# Reading the interface between a minibinder and PscG

The starting design is a 73-residue helical minibinder that lays its third and fourth helices against PscG, a chaperone of the bacterial type 3 secretion system.

Target sequence: MDTSLIRELAELALAGSGQHCHEEALCIAEWLERLGQDEAARLIRISSLANQGRYQEALAFAHGNPWPALEPWFALCEWHLGLGAALDRRLAGLGGSSDPALADFAAGMRAQVRT

Starting binder sequence: MSKKEKIAEALDKLYKAAGEDVDYEELLEEVKKADDEEGIKKFVLRVVARLIDKLSQPEIEEFVKEVFSLLKE

Predicted complex (target, then binder):
Amino acid sequence: MDTSLIRELAELALAGSGQHCHEEALCIAEWLERLGQDEAARLIRISSLANQGRYQEALAFAHGNPWPALEPWFALCEWHLGLGAALDRRLAGLGGSSDPALADFAAGMRAQVRT
Amino acid sequence: MSKKEKIAEALDKLYKAAGEDVDYEELLEEVKKADDEEGIKKFVLRVVARLIDKLSQPEIEEFVKEVFSLLKE
């Protein structure tokens, strides 16, 4: 499956989960899992849980997470739950990332948390 | 043909590929109810989720590619 197509499917599911289409987003995630697209499917599941306010359930995926692209969602869940020590540790780790998008996310969120 | 008419046409083709007959005008009316691009994506997601078990992977991929190309116009 083309990487841009996977991104478009994830974007479709994220748009739906923001408008209460969580069962539909789950269908896409399950379909992607059947195709071996586990990172994209996990992203959809985590974002859907977070958009439903189910932050603890989303964080259940955080231990041993193999996909750095998911880390911002875990940070957002920790922020919503008021887990300041866990959030600080996660943002410090992301701030050292070689991926500039993750480092920029960490810098921006750290600045916002300090205010 | 308008962007929304092209999206409704793509949806009609997807339903036909899944073996379902739908009324094109009803599809177009649903697409027209959307106030913005996110509303269109919501409706498209609902259709894909409903049909996903009746479609092959290439059919879904072709449809998604077409819709996102149209949204960029």

Binder helix 3 runs from the target's Q19 and C21, across L12 and I28, to W31 and R34. Helix 4 lies alongside, covering the target's W31 and its N-terminal helix. Salt bridges join binder K41 to target E11 and binder D53 to target R34.

All structures and outcomes here are computed predictions, and none is an experimental measurement. Each variant carries substitutions in the binder and is compared with the reference, meaning the best design up to that point.

## The face of helix 3 and its neighbours

Q: Binder L45 nestles among target L12, A13, G16, E24 and I28, while binder Q57 rests on target M1, W31 and L35. What does L45Y/Q57V do?

A: It is predicted to be severely damaging. The variant has no reliable docked arrangement, so its contacts cannot be read. Tyrosine may be too bulky for the leucine's site, though the valine could also contribute.

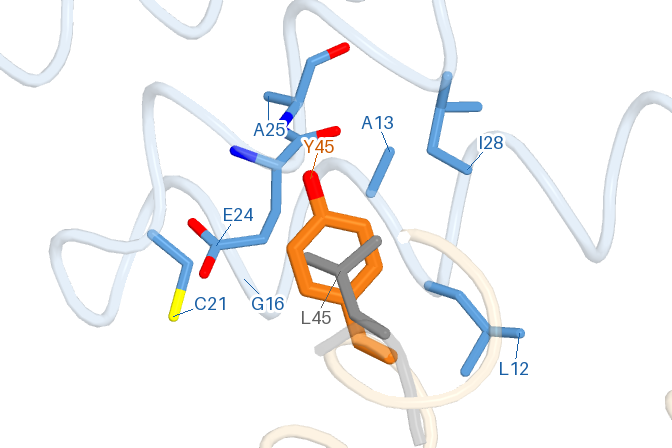
L45Y near target L12, A13, G16, E24 and I28, with the old side chain gray, the new one orange and target residues blue. In every panel, a dashed line is a polar contact in that particular model; some don't hold up in repeat predictions, and the text doesn't count them.

Q: Binder A49 lies against target E24 and C27, and binder F68 against target E8, E11 and L12. How does A49V/F68H fare?

A: Predicted binding is reduced, and the binder's placement becomes uncertain. Valine may crowd a close approach between helices, or histidine may cover L12 less well than phenylalanine.

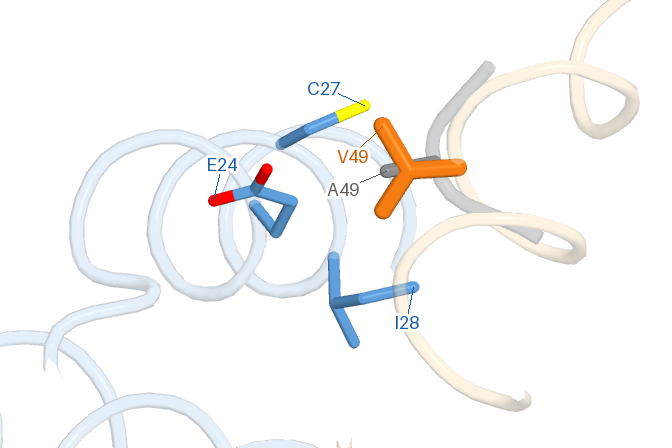
A49V beside target E24, C27 and I28.

Q: Binder V48 only grazes target I28, and binder I52 leans on target W31. What follows from enlarging both with V48M/I52W?

A: The pair is predicted to diminish binding. No dependable pose emerges. A second tryptophan may not fit beside the target's own, but its effect cannot be separated from the methionine's.

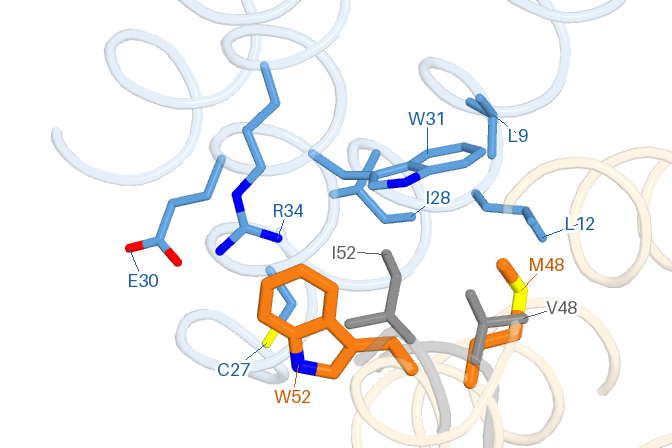
I52W and V48M near target L12, C27, I28, W31 and R34.

Q: Binder R46 lies along target C21 and E24. Does R46K, which keeps the positive charge, make a difference?

A: It is predicted to be advantageous, and the variant becomes the reference. Lysine touches the same residues, so the contacts do not explain the gain. Its slimmer tip may simply be easier to accommodate.

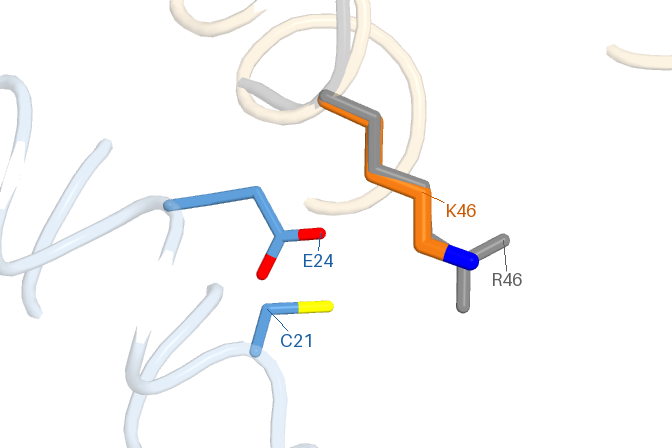
R46K beside target C21 and E24.

Q: Binder L45 fills the site between target L12 and I28, and binder I60 touches target W31. What is the effect of L45F/I60A?

A: Predicted binding is sharply reduced. Phenylalanine reaches further, to target C21 and A25, and alanine still touches W31. However, binder K41 loses target E11 and A15, and the backbone hydrogen bond between binder E38 and target Q19 disappears. The ring may shift helix 3, while alanine probably covers W31 poorly.

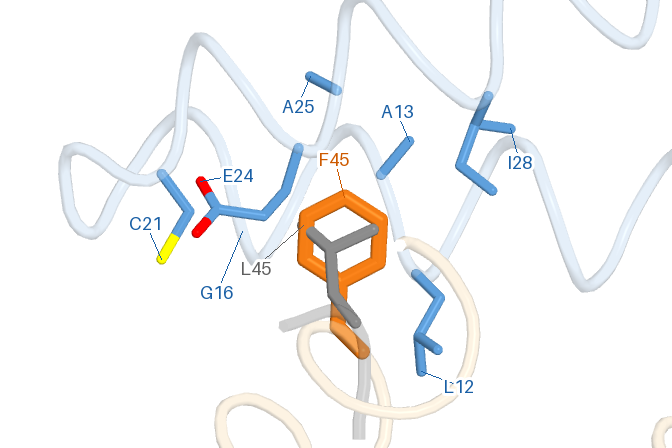
L45F among target L12, G16, C21, A25 and I28.

Q: Binder I52 presents a branched hydrocarbon to target W31. What happens with I52K alone?

A: This substitution is predicted to be highly damaging, and no trustworthy pose remains. Lysine can pair with aromatic rings, but here it probably brings a charge into a spot that needs compact, nonpolar packing.

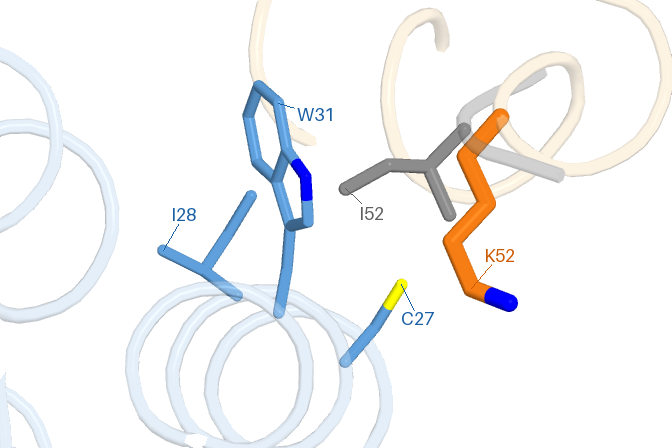
I52K near target C27, I28 and W31.

## The margins of the interface

Q: Binder K32, in helix 2, has no lasting contact with the target. Does reversing its charge with K32E matter?

A: The reversal is predicted to diminish binding. Glutamate makes no steady contact either, so the interface offers no explanation. An effect on the binder's own fold or overall charge is possible.

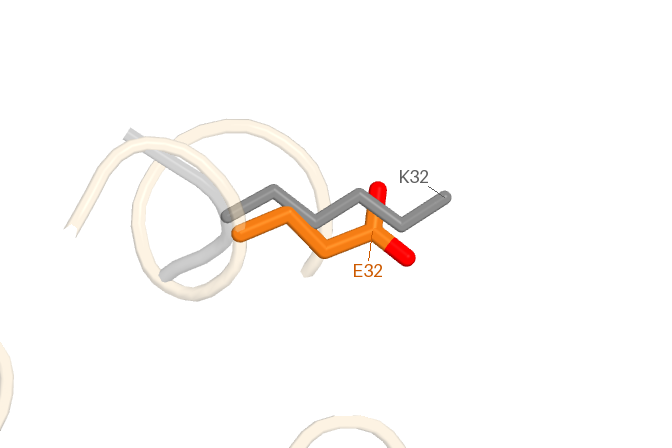
K32E, with no target residue near enough to be drawn.

Q: Binder E38 forms a backbone hydrogen bond with target Q19. What comes of E38N?

A: Predicted binding is improved, and N38 joins K46 in the reference. The hydrogen bond persists, while binder Q57 loses touch with target M1. Neither observation clearly accounts for the gain.

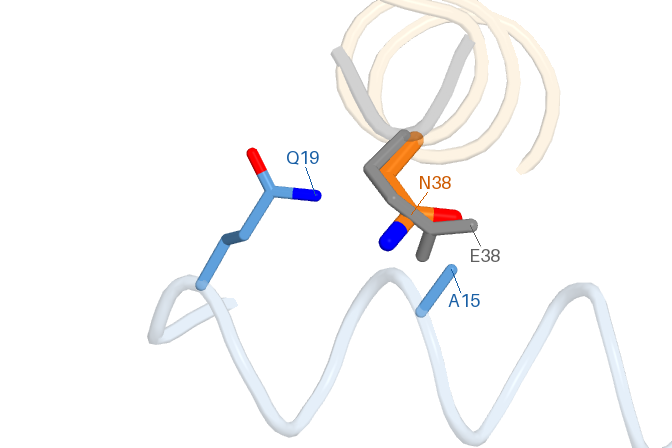
E38N near target A15 and Q19.

Q: Binder Q57 now rests on target W31 and L35. How does Q57E, similar in shape but charged, compare?

A: It is predicted to be damaging. Glutamate keeps W31 but trades L35 for target M1. Binder K65 gains a salt bridge to target D2, yet helix 4 loses other contacts with target M1, L5 and L9. A charge beside this nonpolar patch may nudge the helix out of place.

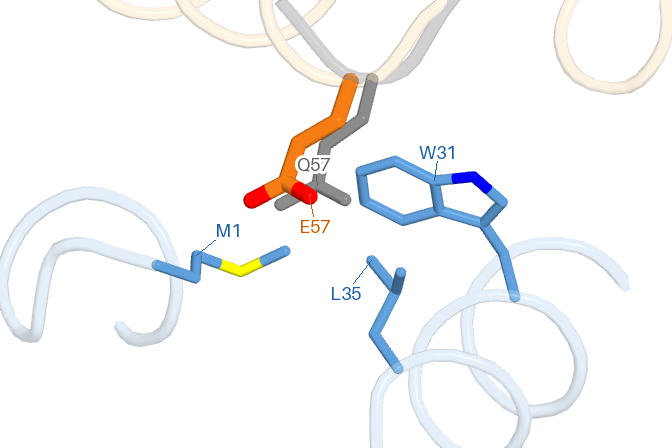
Q57E beside target M1, W31 and L35.

## Along helices 3 and 4

Q: Binder N38 has the backbone hydrogen bond to target Q19, and binder V48 scarcely reaches target I28. What does N38E/V48L bring?

A: The pair is predicted to boost binding and becomes the reference. The restored glutamate keeps the hydrogen bond, and L48 now sits firmly against I28. This design differs from the earlier R46K reference only by V48L, which points to the leucine as the source of the gain. It likely fills a gap that valine leaves open.

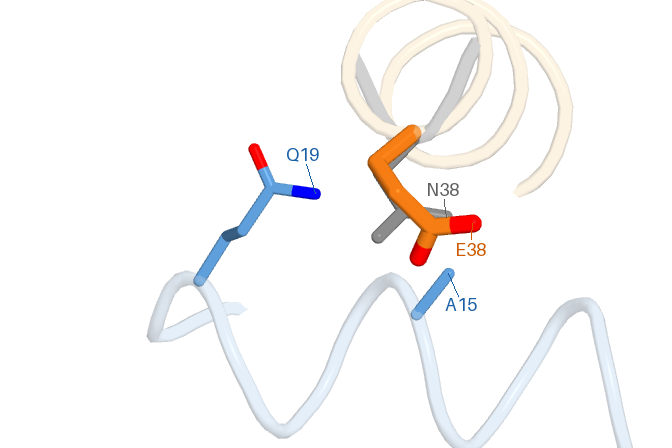
N38E near target A15 and Q19.

Q: Binder K41 pairs with target E11 and lies over L12 and A15, while binder Q57 touches target W31 and L35. What about K41R/Q57L?

A: Predicted binding is reduced. Arginine retains only L12, and leucine exchanges L35 for target M1. Contacts around target Q19 rearrange, and binder K46 gains a salt bridge to target E24. Losing the E11 pairing or the L35 contact could each be responsible.

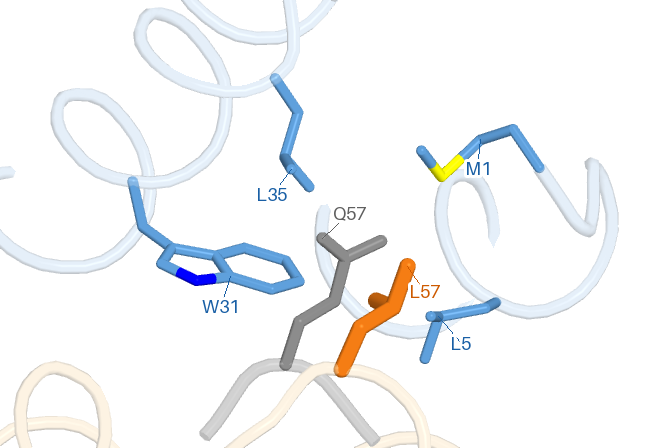
Q57L beside target M1, L5, W31 and L35.

Q: Binder L45 occupies its site between target L12 and I28, and binder I60 meets target W31. What does L45I/I60V do, keeping both aliphatic?

A: It is predicted to diminish binding greatly. Isoleucine keeps the leucine's partners and adds target C21, and valine still meets W31, although binder V64 slips from target L5 toward E8. Such modest changes explain little. Branching near the backbone at 45 or lost bulk at 60 may spoil a close fit.

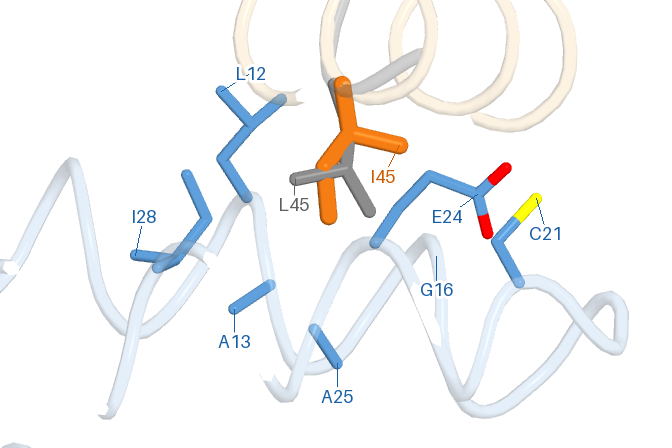
L45I among target L12, A13, G16, C21, E24 and I28.

Q: Binder A49 sits close to target E24 and C27, and binder F68 covers target E8, E11 and L12. How is A49T/F68M received?

A: Predicted binding is strongly reduced. Threonine adds a contact with target I28, but methionine misses L12, and the salt bridge from binder D53 to target R34 breaks. As with A49V/F68H, the cause may be crowding at 49, the loss of phenylalanine at 68, or both.

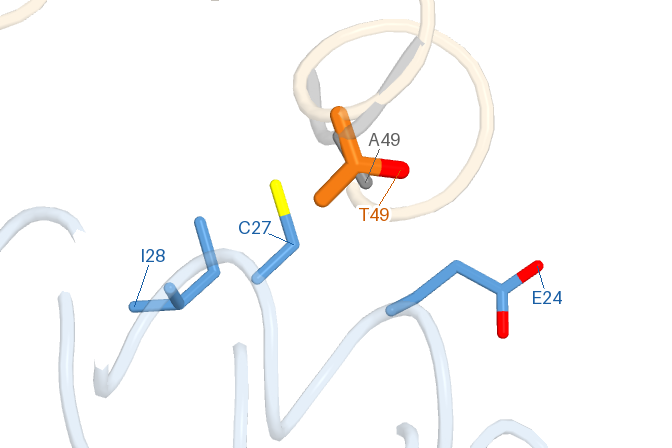
A49T beside target E24, C27 and I28.

Q: Binder E38 has its backbone hydrogen bond to target Q19, and binder K46 lies along target C21 and E24. What results from E38V/K46R?

A: The combination is predicted to be damaging. Valine touches Q19 without the hydrogen bond, and binder K42 loses its own bond to that residue's backbone. Arginine keeps the lysine's contacts, but it undoes an earlier gain, so valine need not be the cause.

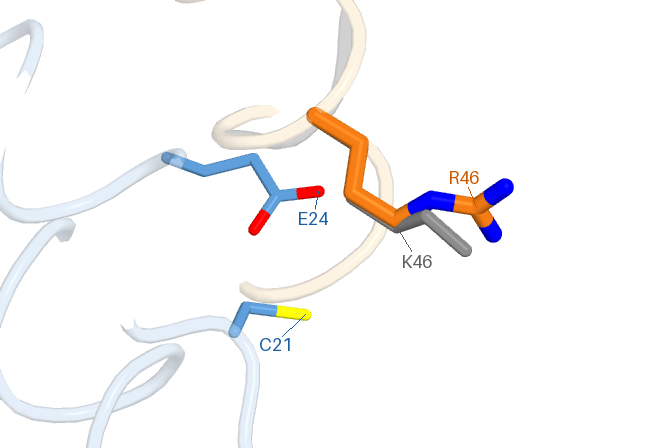
K46R beside target C21 and E24.

Q: The ring of binder F68 spans target L12 and the side chains of E8 and E11. What does F68E do by itself?

A: Predicted binding is greatly reduced. Glutamate touches only E8, placing like charges close together. Binder K41 loses its salt bridge, and binder E38 and K42 lose their hydrogen bonds to target Q19. Repulsion and an uncovered L12 probably combine to unsettle the interface.

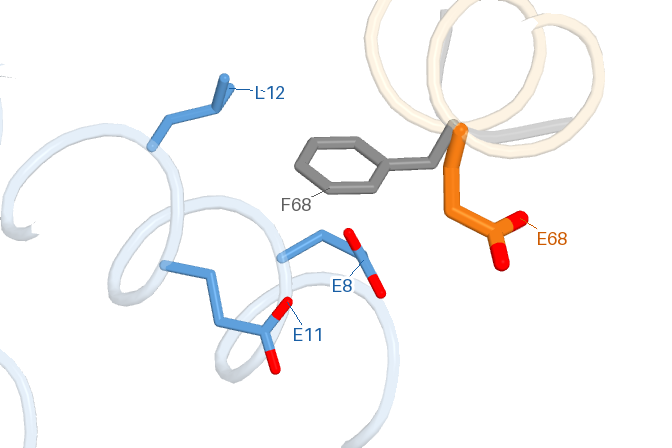
F68E near target E8, E11 and L12.

## The starts of helices 4 and 3

Q: Binder P58, early in helix 4, makes no steady contact with the target. What is the effect of P58E?

A: It is predicted to be tolerated, with no clear gain, so the reference stands. Glutamate also stays clear of the target, and both residues generally suit the first turn of a helix.

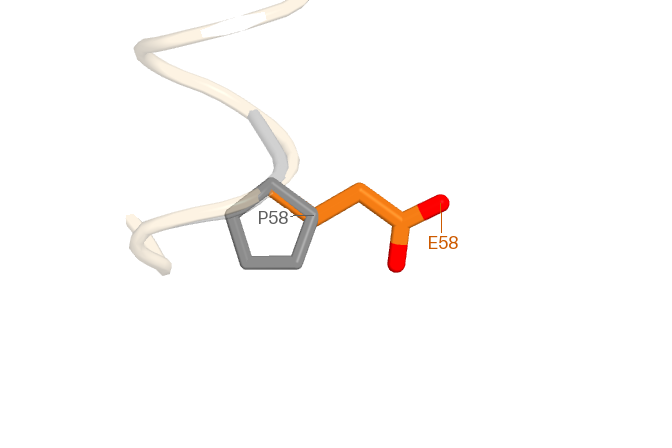
P58E, with no target residue near enough to be drawn.

Q: Binder K42 hydrogen-bonds to the backbone of target Q19 and lies against Q19 and C21. What happens with the shorter side chain of K42T?

A: Predicted binding is essentially unchanged, and the reference keeps K42. Threonine touches target G16 and Q19, while the hydrogen bonds from binder positions 38 and 42 both vanish. Those bonds may contribute little, or the new packing may compensate.

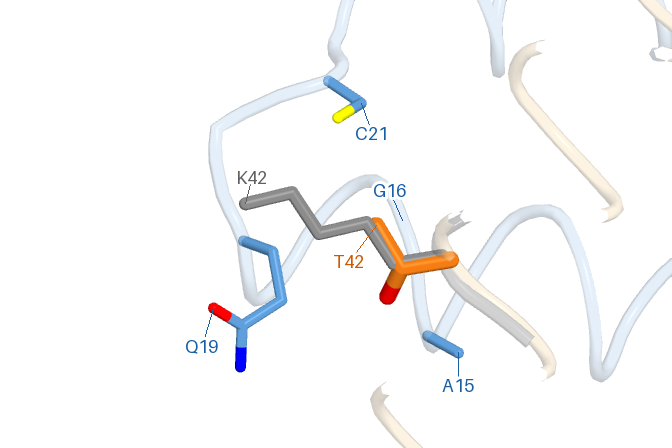
K42T near target A15, G16, Q19 and C21.

## What PscG asks of a binder

The best design carries R46K/V48L relative to the start. Its predicted binding is greatly improved, and its interface is modelled with confidence.

Final binder sequence: MSKKEKIAEALDKLYKAAGEDVDYEELLEEVKKADDEEGIKKFVLKVLARLIDKLSQPEIEEFVKEVFSLLKE

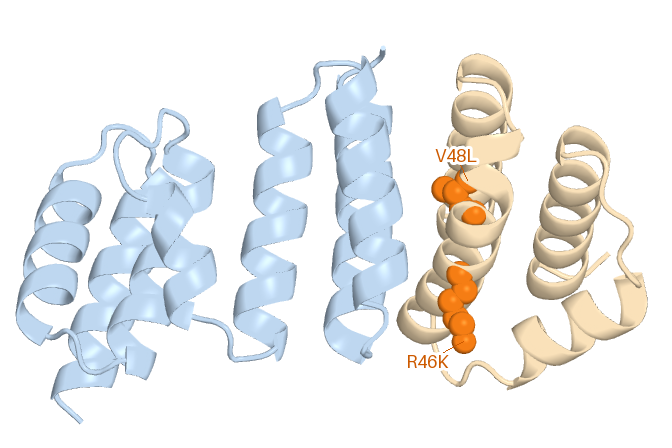
The final complex, with the target pale blue, the binder pale orange and the side chains that differ from the start as orange spheres.

The predictions favor a closely fitted nonpolar core: binder L45 between target L12 and I28, L48 against I28, a small A49 by C27, I52 and I60 on W31, and F68 over L12. The evidence for L45, A49 and I60 comes only from paired substitutions, so their individual importance is less certain.

Around that core, they favor lysine over arginine at binder position 46 and a neutral glutamine at 57, beside target W31 and L35. The best design also keeps the salt bridges from binder K41 to target E11 and from binder D53 to target R34. There appears to be more freedom at binder positions 38, 42 and 58, which accept asparagine, threonine and glutamate respectively.

The predictions argue against lysine at binder position 52, against glutamate at 32, 57 or 68, and, more tentatively, against aromatic or β-branched replacements at 45 and larger residues at 49. Extra bulk appears useful where there is a gap to fill, as with leucine at 48, while side chains that already fit closely seem best left alone.